The target is a short-chain dehydrogenase/reductase from the amoeba Arcella intermedia, possibly one domain of the full protein. Enzymes of this family use NAD(P) cofactors to move hydride between molecules.

Target sequence: MGVPSVLIYNAAARRLIVQGICDVSTEEFINFWKINCLGAFFWSREVLPEMKMNQSGTIIFTGATSSLRSLAGLASFSVGKFGLRSLSQSIAREVGPSGIHVAHVIIDGKVDVPLVRKYVEKQKIPDISWMSPSDIADQYWAIHKQPKSTWTYELDLRPFDEPMTAKM

The site on the target combines a strand edge, from Val6 to Tyr9, with the loop that follows it and two helical patches. One patch carries Lys34, Leu38, Phe42, Trp43 and Arg45. The other runs from Pro133 to Lys145 and includes Ile136, Asp138, Tyr140 and Trp141. Much of this surface is greasy or aromatic, with charged residues scattered through it.

The binder is a 73-residue minibinder. Its first helix lies across the second patch and nearby loops, its first strand pairs with the target's strand edge, and its last helix rests on the first patch.

Starting binder sequence: MEELEKLANVAYEEISRAFIARASKDEKVLAILSEEGFSEEELLKSLKEAAKNNSVIVYFSSIEEQEEAAKKL

Predicted structure:
Amino acid sequence: MGVPSVLIYNAAARRLIVQGICDVSTEEFINFWKINCLGAFFWSREVLPEMKMNQSGTIIFTGATSSLRSLAGLASFSVGKFGLRSLSQSIAREVGPSGIHVAHVIIDGKVDVPLVRKYVEKQKIPDISWMSPSDIADQYWAIHKQPKSTWTYELDLRPFDEPMTAKM
Amino acid sequence: MEELEKLANVAYEEISRAFIARASKDEKVLAILSEEGFSEEELLKSLKEAAKNNSVIVYFSSIEEQEEAAKKL
Repeated sequence: MGVPSVLIYNAAARRLIVQGICDVSTEEFINFWKINCLGAFFWSREVLPEMKMNQSGTIIFTGATSSLRSLAGLASFSVGKFGLRSLSQSIAREVGPSGIHVAHVIIDGKVDVPLVRKYVEKQKIPDISWMSPSDIADQYWAIHKQPKSTWTYELDLRPFDEPMTAKM
Repeated sequence: MEELEKLANVAYEEISRAFIARASKDEKVLAILSEEGFSEEELLKSLKEAAKNNSVIVYFSSIEEQEEAAKKL
């Protein structure tokens, strides 16, 4: 394939389980960090030399609510997501002058896909505040097309109809 | 929303597919996802769809596979 014009790092550790801090194994802790953070470094390191040569390229790292707010029982997942956020900031500042746009996009809500709908129904979570995958993708596209003078470094996407008790 | 984040890869896959379709053949997109929660049939379908748009979705089960694949770009 060769080096892409757009790299999207959308991997996340799938087996997120609410666990007390004393119940998390070292291996589990490291694995969450590997998938949520280390992988993005591997791919960035490999695409950046050619992107710098081209003076062009877009890298988007996908964050989550846990990138901004670390909840009790989610330490391992959140450490990885905060790490990804930190990585995005460092790379963006380093390679922006080379014409490469690096952005962190926080998917800060429920995404409207069948499996998530089934989960929300099963858990009796309110059927409100849905984010469209295509609307999210349009935001990624807008970032990619932004003029260099006003690039987005970080974007927090939230549904418009959150309950009044939603955390900032 | 513990279970919701457990399902993150499905949501992320749909976002990646939508972006690749939006970019059409005008951009060469590489999207990296974990393969957990997808059948072999689903993985193959997604790869074929992305290829129609001059793009690639890469699914990985381990970090070691990611590092090796990234070095082969």

The complexes are computer models, and every verdict on binding is a prediction made from them, not a laboratory measurement. Whether any of these designs really binds is unknown. Each step below tests one or two swaps on the parent, meaning the best design so far. The starting binder is the first parent.

## Step 1: leucine in place of Ile15

Q: Ile15 sits on the binder's first helix, against the target's Ile107, Pro133, Ile136 and Tyr140. What happens with leucine in place of Ile15?

A: The swap is predicted to weaken binding, so the parent stays as it was. Leu15 keeps Ile136 and Tyr140 and reaches Ala137, but loses Ile107 and Pro133. Leucine is as greasy as isoleucine but branches differently, so shape is the likelier reason. New polar contacts from the binder's Arg22 and Glu27 do not rescue it.

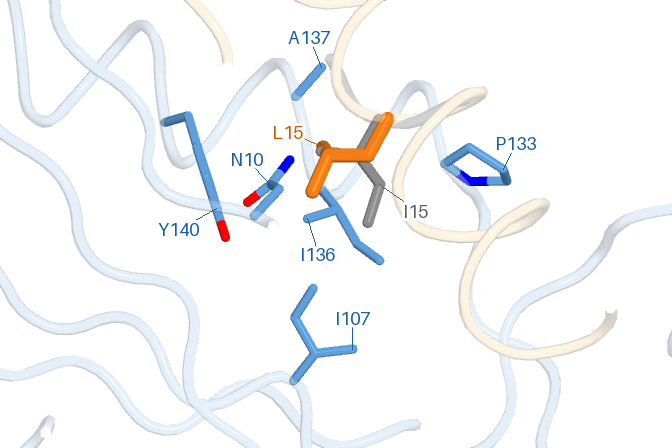
Leucine (orange) in place of Ile15 (gray), with the target's Ile107, Pro133, Ile136, Ala137 and Tyr140 in blue. Only one of the repeated predictions is pictured each time, with dashes for its possible hydrogen bonds; the text goes by what most predictions agree on, which may be fewer bonds.

## Step 2: alanine in place of Ile15, tryptophan in place of Phe19

Q: Phe19 lies one helical turn beyond Ile15, on the target's Val6, Ile8, Tyr140 and Trp141. What if alanine replaces Ile15 while tryptophan replaces Phe19?

A: This pair is strongly disfavored by the calculation, and the parent is kept. Ala15 touches only the target's Pro133, while Trp19 holds all of Phe19's partners and adds Ala137. The lost greasy bulk at position 15 is a plausible cause, but the two swaps came together, so the blame cannot be divided with certainty.

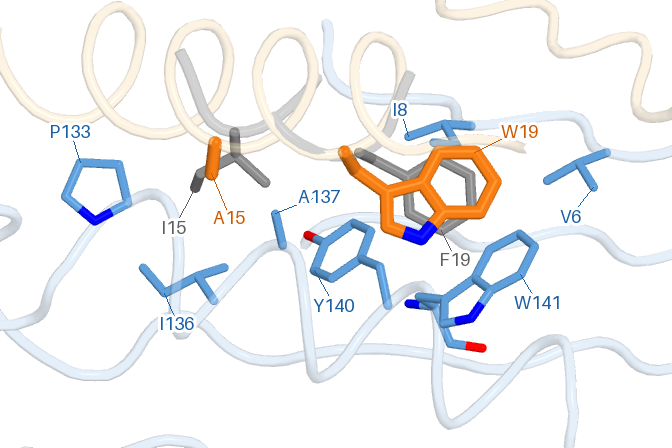
Alanine in place of Ile15 and tryptophan in place of Phe19, near the target's Val6, Ile8, Pro133, Tyr140 and Trp141.

## Step 3: histidine in place of Leu33, glutamine in place of Leu47

Q: Leu33 is on the binder's first strand and meets only the target's Asn10. Leu47, on the second helix, has no steady target contact. What if histidine and glutamine take their places?

A: The double swap is expected to be a stronger binder, and both changes enter the parent. His33 still rests on Asn10, and Gln47 still touches nothing on the target. Elsewhere, the binder's Glu5 gains a salt bridge with the target's Arg14. Polar side chains may simply suit places where leucine finds no greasy partner, but the contacts do not settle this, nor which swap matters more.

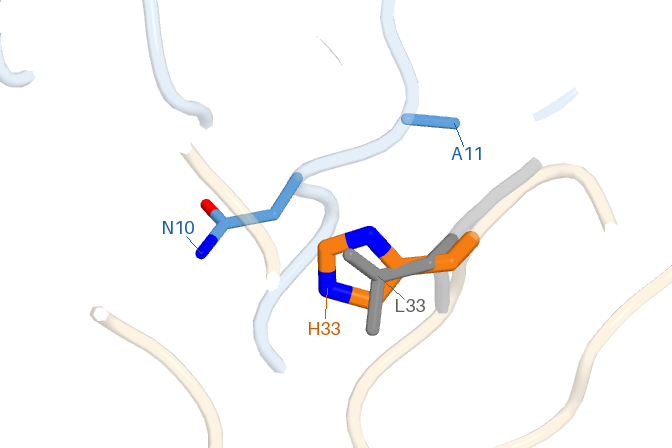
Histidine in place of Leu33, beside the target's Asn10 and Ala11.

## Step 4: methionine in place of Glu67, glutamine in place of Leu73

Q: Near the binder's end, Glu67 packs on the target's Phe42 and forms a salt bridge with Arg45. Leu73 touches the target's Met1, Gly2, Trp43 and Val47. What do methionine at 67 and glutamine at 73 do?

A: Together they are predicted to weaken binding, and neither is carried forward. Met67 keeps Phe42 but loses the salt bridge. Gln73 keeps only Trp43. Either loss could matter: a charge pair in one case, greasy contact in the other. This step alone cannot separate them.

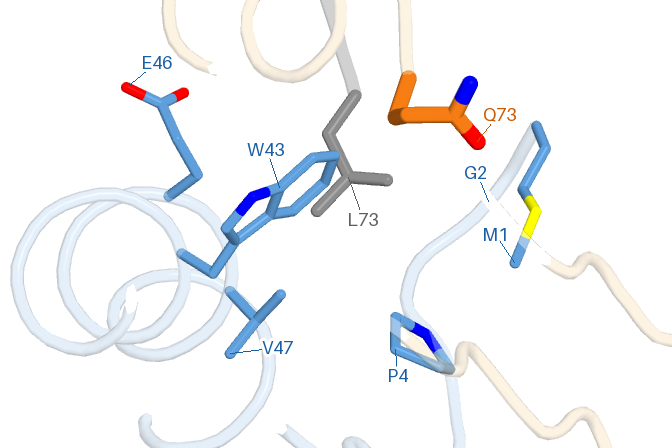
Glutamine in place of Leu73, near the target's Met1, Gly2, Trp43 and Val47.

## Step 5: glutamate in place of Ala8

Q: Ala8, on the first helix, packs on the target's Arg15. Does it help to put glutamate there?

A: Binding is predicted to stay about the same, so the parent does not change. Glu8 forms a salt bridge with Arg15 and packs on the target's Phe77. Meanwhile the binder's Glu27 loses a hydrogen bond to the target's Ser5, and Glu5 loses its contact with Ile17. Those losses may offset the new charge pair.

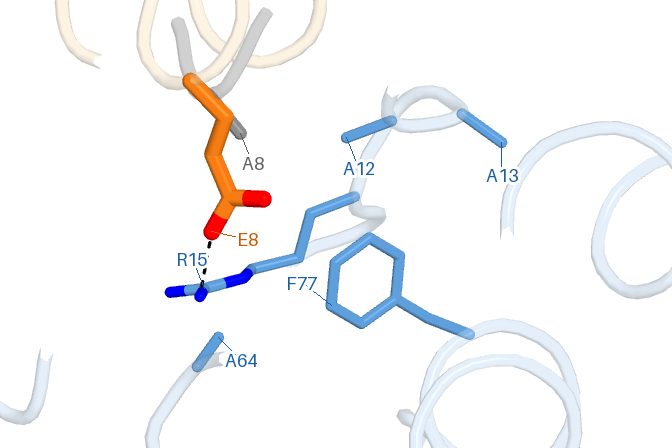
Glutamate in place of Ala8, with the target's Arg15 and Phe77 nearby.

## Step 6: phenylalanine in place of Glu67

Q: Position 67 returns, this time alone. What does phenylalanine do in place of Glu67?

A: The calculation sees no real difference, and Glu67 remains in the parent. Phe67 still packs on the target's Phe42 but gives up the salt bridge with Arg45. Aromatic contact may make up for the lost charge pair. The result hints that Leu73 mattered in step 4, but methionine is not phenylalanine, so the question stays open.

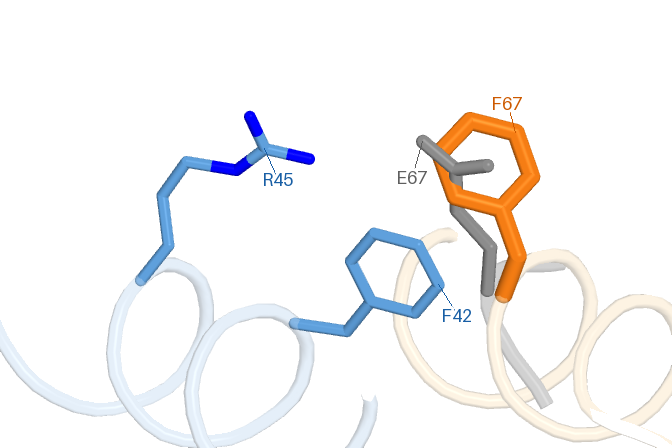
Phenylalanine in place of Glu67, facing the target's Phe42 and Arg45.

## Step 7: leucine in place of Ala8, valine in place of Ile63

Q: Ile63, on the last helix, packs on the target's Lys34, Leu38 and Phe42. What if it becomes valine while leucine replaces Ala8?

A: The pair is expected to bind about as well as the parent, which is retained. Val63 keeps all three partners despite being smaller. Leu8 leaves Arg15 for the target's Ala12 and Phe77. Both positions seem tolerant, though a small gain at one could hide a small loss at the other.

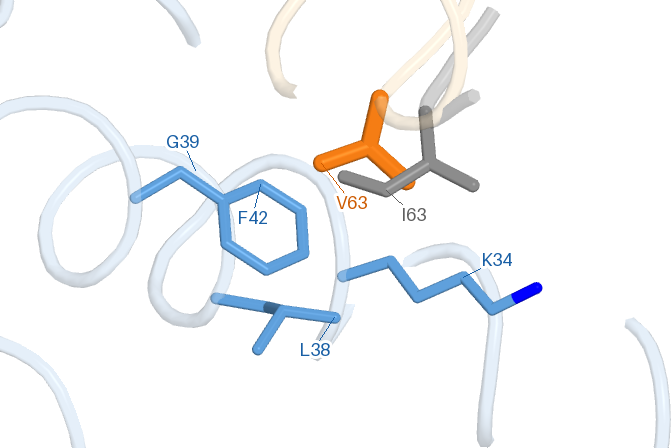
Valine in place of Ile63, against the target's Lys34, Leu38 and Phe42.

## Step 8: leucine in place of Ala69

Q: Ala69, on the last helix, packs on the target's Trp43. What does a larger greasy side chain, leucine, do there?

A: Leucine here is favored by the calculation and joins the parent. Leu69 meets the same residue, Trp43, and its extra size may cover more of that broad aromatic surface. The binder's Asn9 also gains a hydrogen bond to the backbone of the target's Ala12, while Glu5 loses its salt bridge with Arg14.

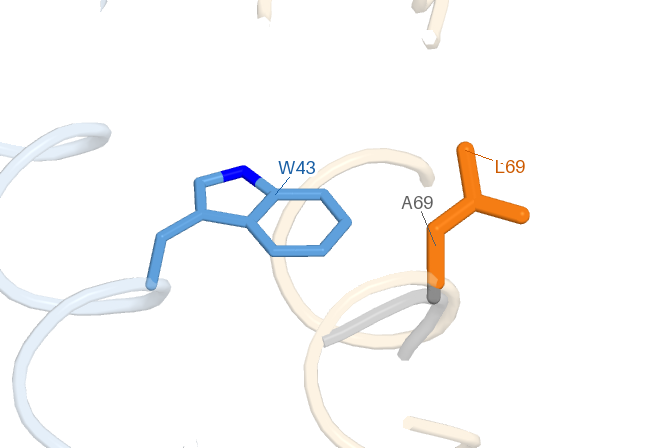
Leucine in place of Ala69, next to the target's Trp43.

## Step 9: lysine in place of Ala18

Q: Ala18 makes only slight contact with the target's Pro133, Ser134 and Ala137. Can lysine do more?

A: No clear change in binding is predicted, and the parent stands. Lys18 packs on Pro133 and Ser134. In the same model, the binder's Arg22 loses its side-chain hydrogen bond to Ser134, and Glu27 loses its salt bridge with the target's Lys145. The added contact may be cancelled by these losses.

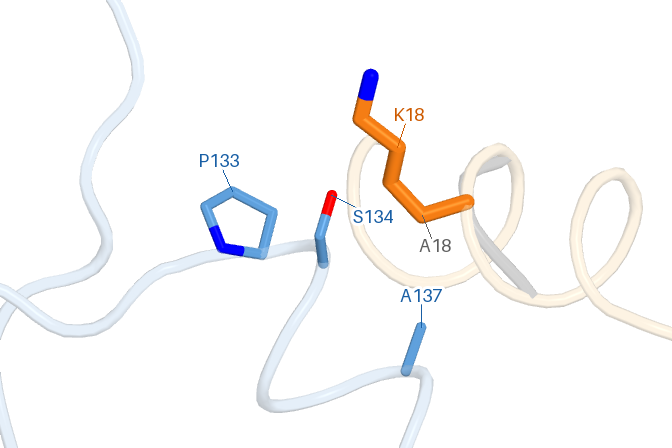
Lysine in place of Ala18, near the target's Pro133, Ser134 and Ala137.

## Step 10: lysine in place of Ser61

Q: Ser61 is in a loop, without steady contact to the target. What does a long, charged lysine do there?

A: The swap is predicted to make about no difference, so Ser61 stays. Lys61 finds no steady partner either, and no other contact changes. With nothing gained or lost at the interface, a flat result is unsurprising.

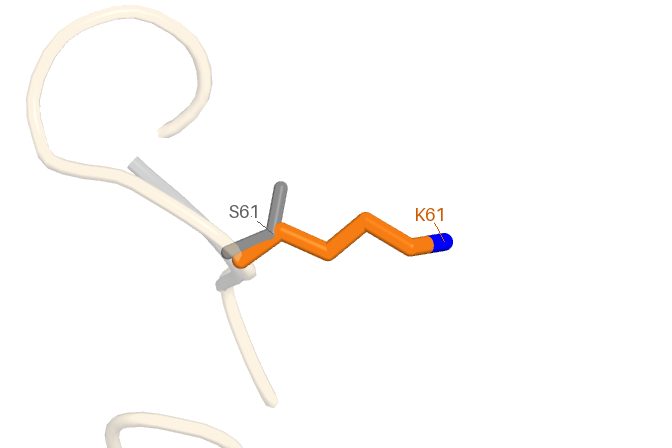
Lysine in place of Ser61, with no target residue close enough to be drawn.

## Step 11: tryptophan in place of Arg22

Q: Arg22, late in the first helix, forms a salt bridge with the target's Asp138 and hydrogen bonds to Ser134. What if tryptophan replaces it?

A: The design is expected to be a weaker binder, and the parent keeps Arg22. Trp22 packs on the target's Trp141 and Asp138 and still hydrogen-bonds to Asp138, but both bonds to Ser134 and the salt bridge are gone. A likely reason is the loss of a positive charge opposite an acidic residue.

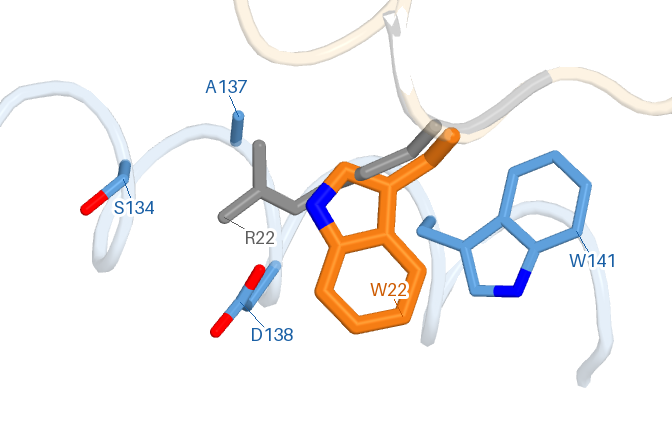
Tryptophan in place of Arg22, with the target's Ser134, Asp138 and Trp141.

## Step 12: phenylalanine in place of Tyr12

Q: Tyr12's side chain hydrogen-bonds to the backbone of the target's Gly63, while its own backbone bonds to Asn10. What happens when phenylalanine removes the hydroxyl?

A: Predicted binding barely moves, and the parent is unchanged. Phe12 loses the bond to Gly63 but keeps the backbone bond to Asn10 and the packing on Asn10, Thr62 and Ile107. The aromatic ring, common to both residues, may matter more here than the hydroxyl.

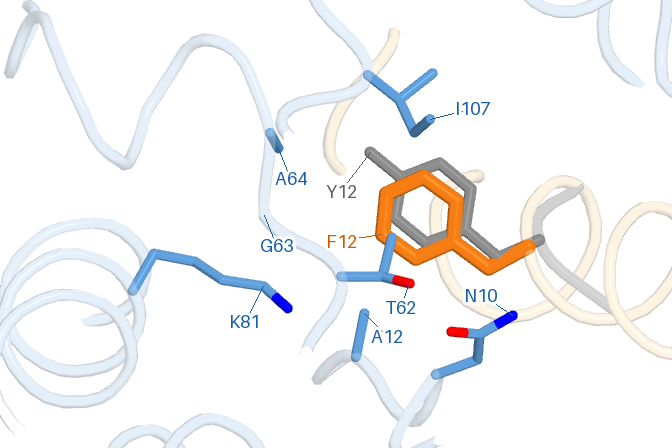
Phenylalanine in place of Tyr12, among the target's Asn10, Thr62, Gly63 and Ile107.

## Step 13: isoleucine in place of Leu43, lysine in place of Asn53

Q: Leu43 and Asn53 both belong to the second helix, and neither has a steady target contact. What do isoleucine and lysine do in their places?

A: The calculation rates the pair level with the parent, which is kept. Neither new side chain reaches the target. A few contacts shift elsewhere, with Glu5 regaining its salt bridge to the target's Arg14 and Asn9 losing its bond to Ala12, but there is no direct effect to explain.

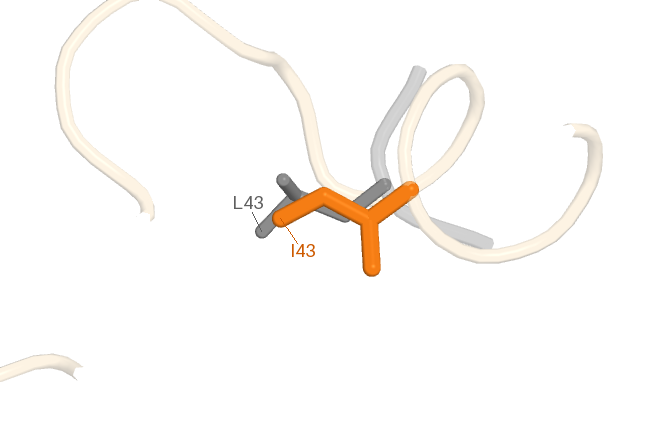
Isoleucine in place of Leu43, with no target residue close enough to be drawn.

## Step 14: isoleucine in place of Ala18, aspartate in place of Glu36

Q: Position 18 now receives a greasy side chain, and Glu36, a loop residue packed on the target's Arg14, becomes aspartate. What follows?

A: About equal binding is predicted, and neither swap is adopted. Ile18 packs on the target's Pro133, Ser134 and Ala137, and Asp36 forms a salt bridge with Arg14. However, the binder's Ile15 loses Ile107 and its Ile63 loses Leu38, which may balance the gains.

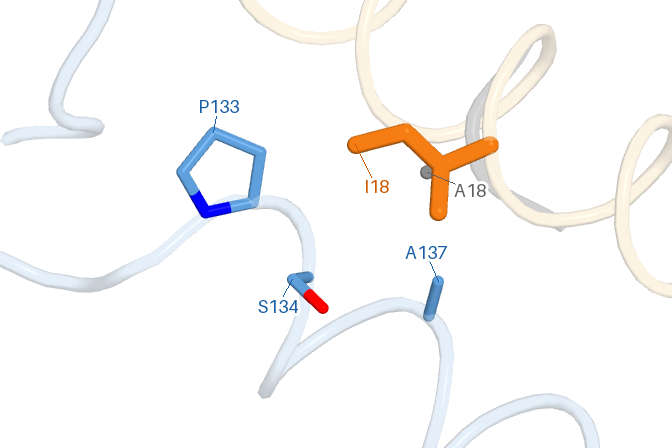
Isoleucine in place of Ala18, over the target's Pro133, Ser134 and Ala137.

## Step 15: aspartate in place of Ser16

Q: Ser16, on the first helix, hydrogen-bonds to the target's Asn10. Does aspartate serve as well?

A: It is disfavored by the calculation, and Ser16 remains in the parent. The contacts do not explain this, since Asp16 keeps the hydrogen bond and also packs on Asn10. One possibility is the cost of a negative charge that gains no positive partner on the target.

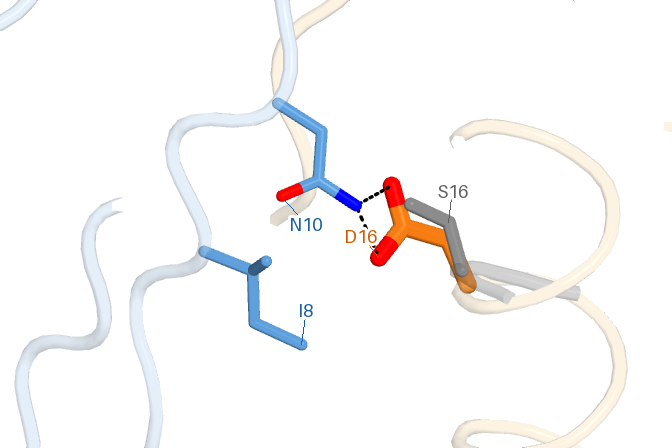
Aspartate in place of Ser16, beside the target's Ile8 and Asn10.

## Step 16: isoleucine in place of Gln66

Q: Gln66, on the last helix, hydrogen-bonds to the target's Tyr9 and Trp43. Can greasy isoleucine replace it?

A: Isoleucine is predicted to weaken binding, so the parent stands. Ile66 packs on the target's Ile35, Gly39 and Phe42, but loses both hydrogen bonds and the contact with Trp43. Its side chain cannot hydrogen-bond, which probably costs more than the new packing returns.

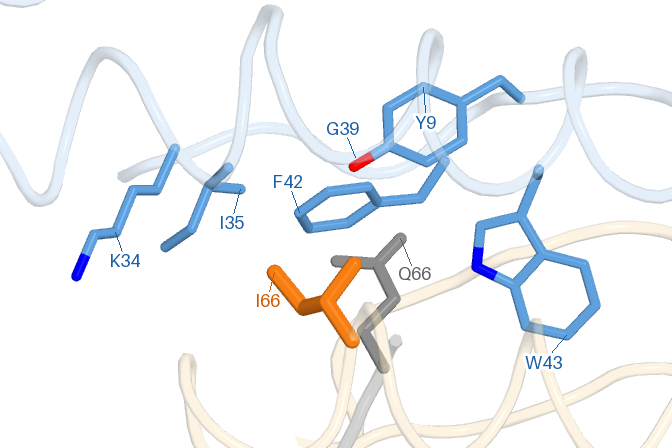
Isoleucine in place of Gln66, near the target's Tyr9, Ile35, Phe42 and Trp43.

## The final design

The overall best is the parent left standing after step 16. It carries histidine at 33, glutamine at 47 and leucine at 69, and is predicted to bind far more strongly than the starting design.

Final binder sequence: MEELEKLANVAYEEISRAFIARASKDEKVLAIHSEEGFSEEELLKSQKEAAKNNSVIVYFSSIEEQEELAKKL

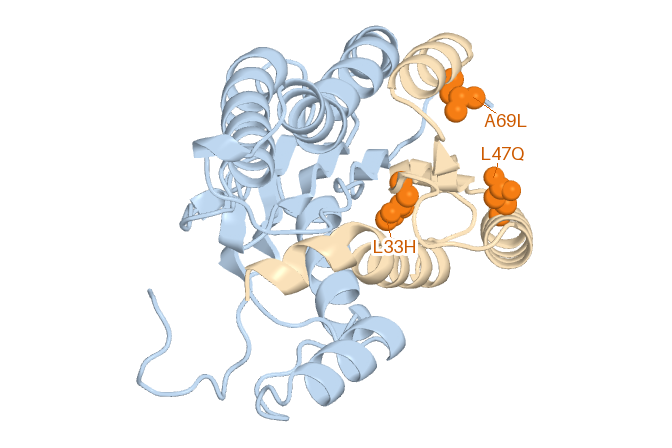
The whole final complex, target pale blue and binder pale orange, with the side chains that differ from the start as orange spheres.

## What this target wants from a binder

The predictions favor a first helix that is greasy where it meets the target's Ile107, Pro133, Ile136 and Tyr140. Isoleucine at 15 is preferred to leucine, and alanine looks poor, though it was tried only alongside a swap at 19. Farther along, they favor arginine at 22, facing Asp138 and Ser134. At 16, small, uncharged serine is preferred to aspartate. Position 12 accepts tyrosine or phenylalanine.

On the last helix, they favor leucine over alanine at 69, against Trp43, and glutamine at 66, where polar bonds to Tyr9 and Trp43 appear to outweigh extra grease. Position 67 accepts glutamate or phenylalanine. Leucine at 73 is probably worth keeping, but its replacement was tested only together with methionine at 67.

Histidine at 33 and glutamine at 47 are favored as a pair, with the credit unresolved. Positions 8 and 18 tolerate quite different side chains, so new contacts there promise little. Between the helices, the first strand pairs backbone to backbone with the target's Ser5, Val6, Ile8, Asn10 and Ala11. No step tests that pairing directly, but it runs through the center of the modeled interface and is sensible to preserve.

What to avoid is trading a well-matched polar or charged contact for bulk, as at 22 and 66, or adding a charge without a partner, as perhaps at 16. A new contact is not a gain in itself: several steps add one and leave predicted binding where it was.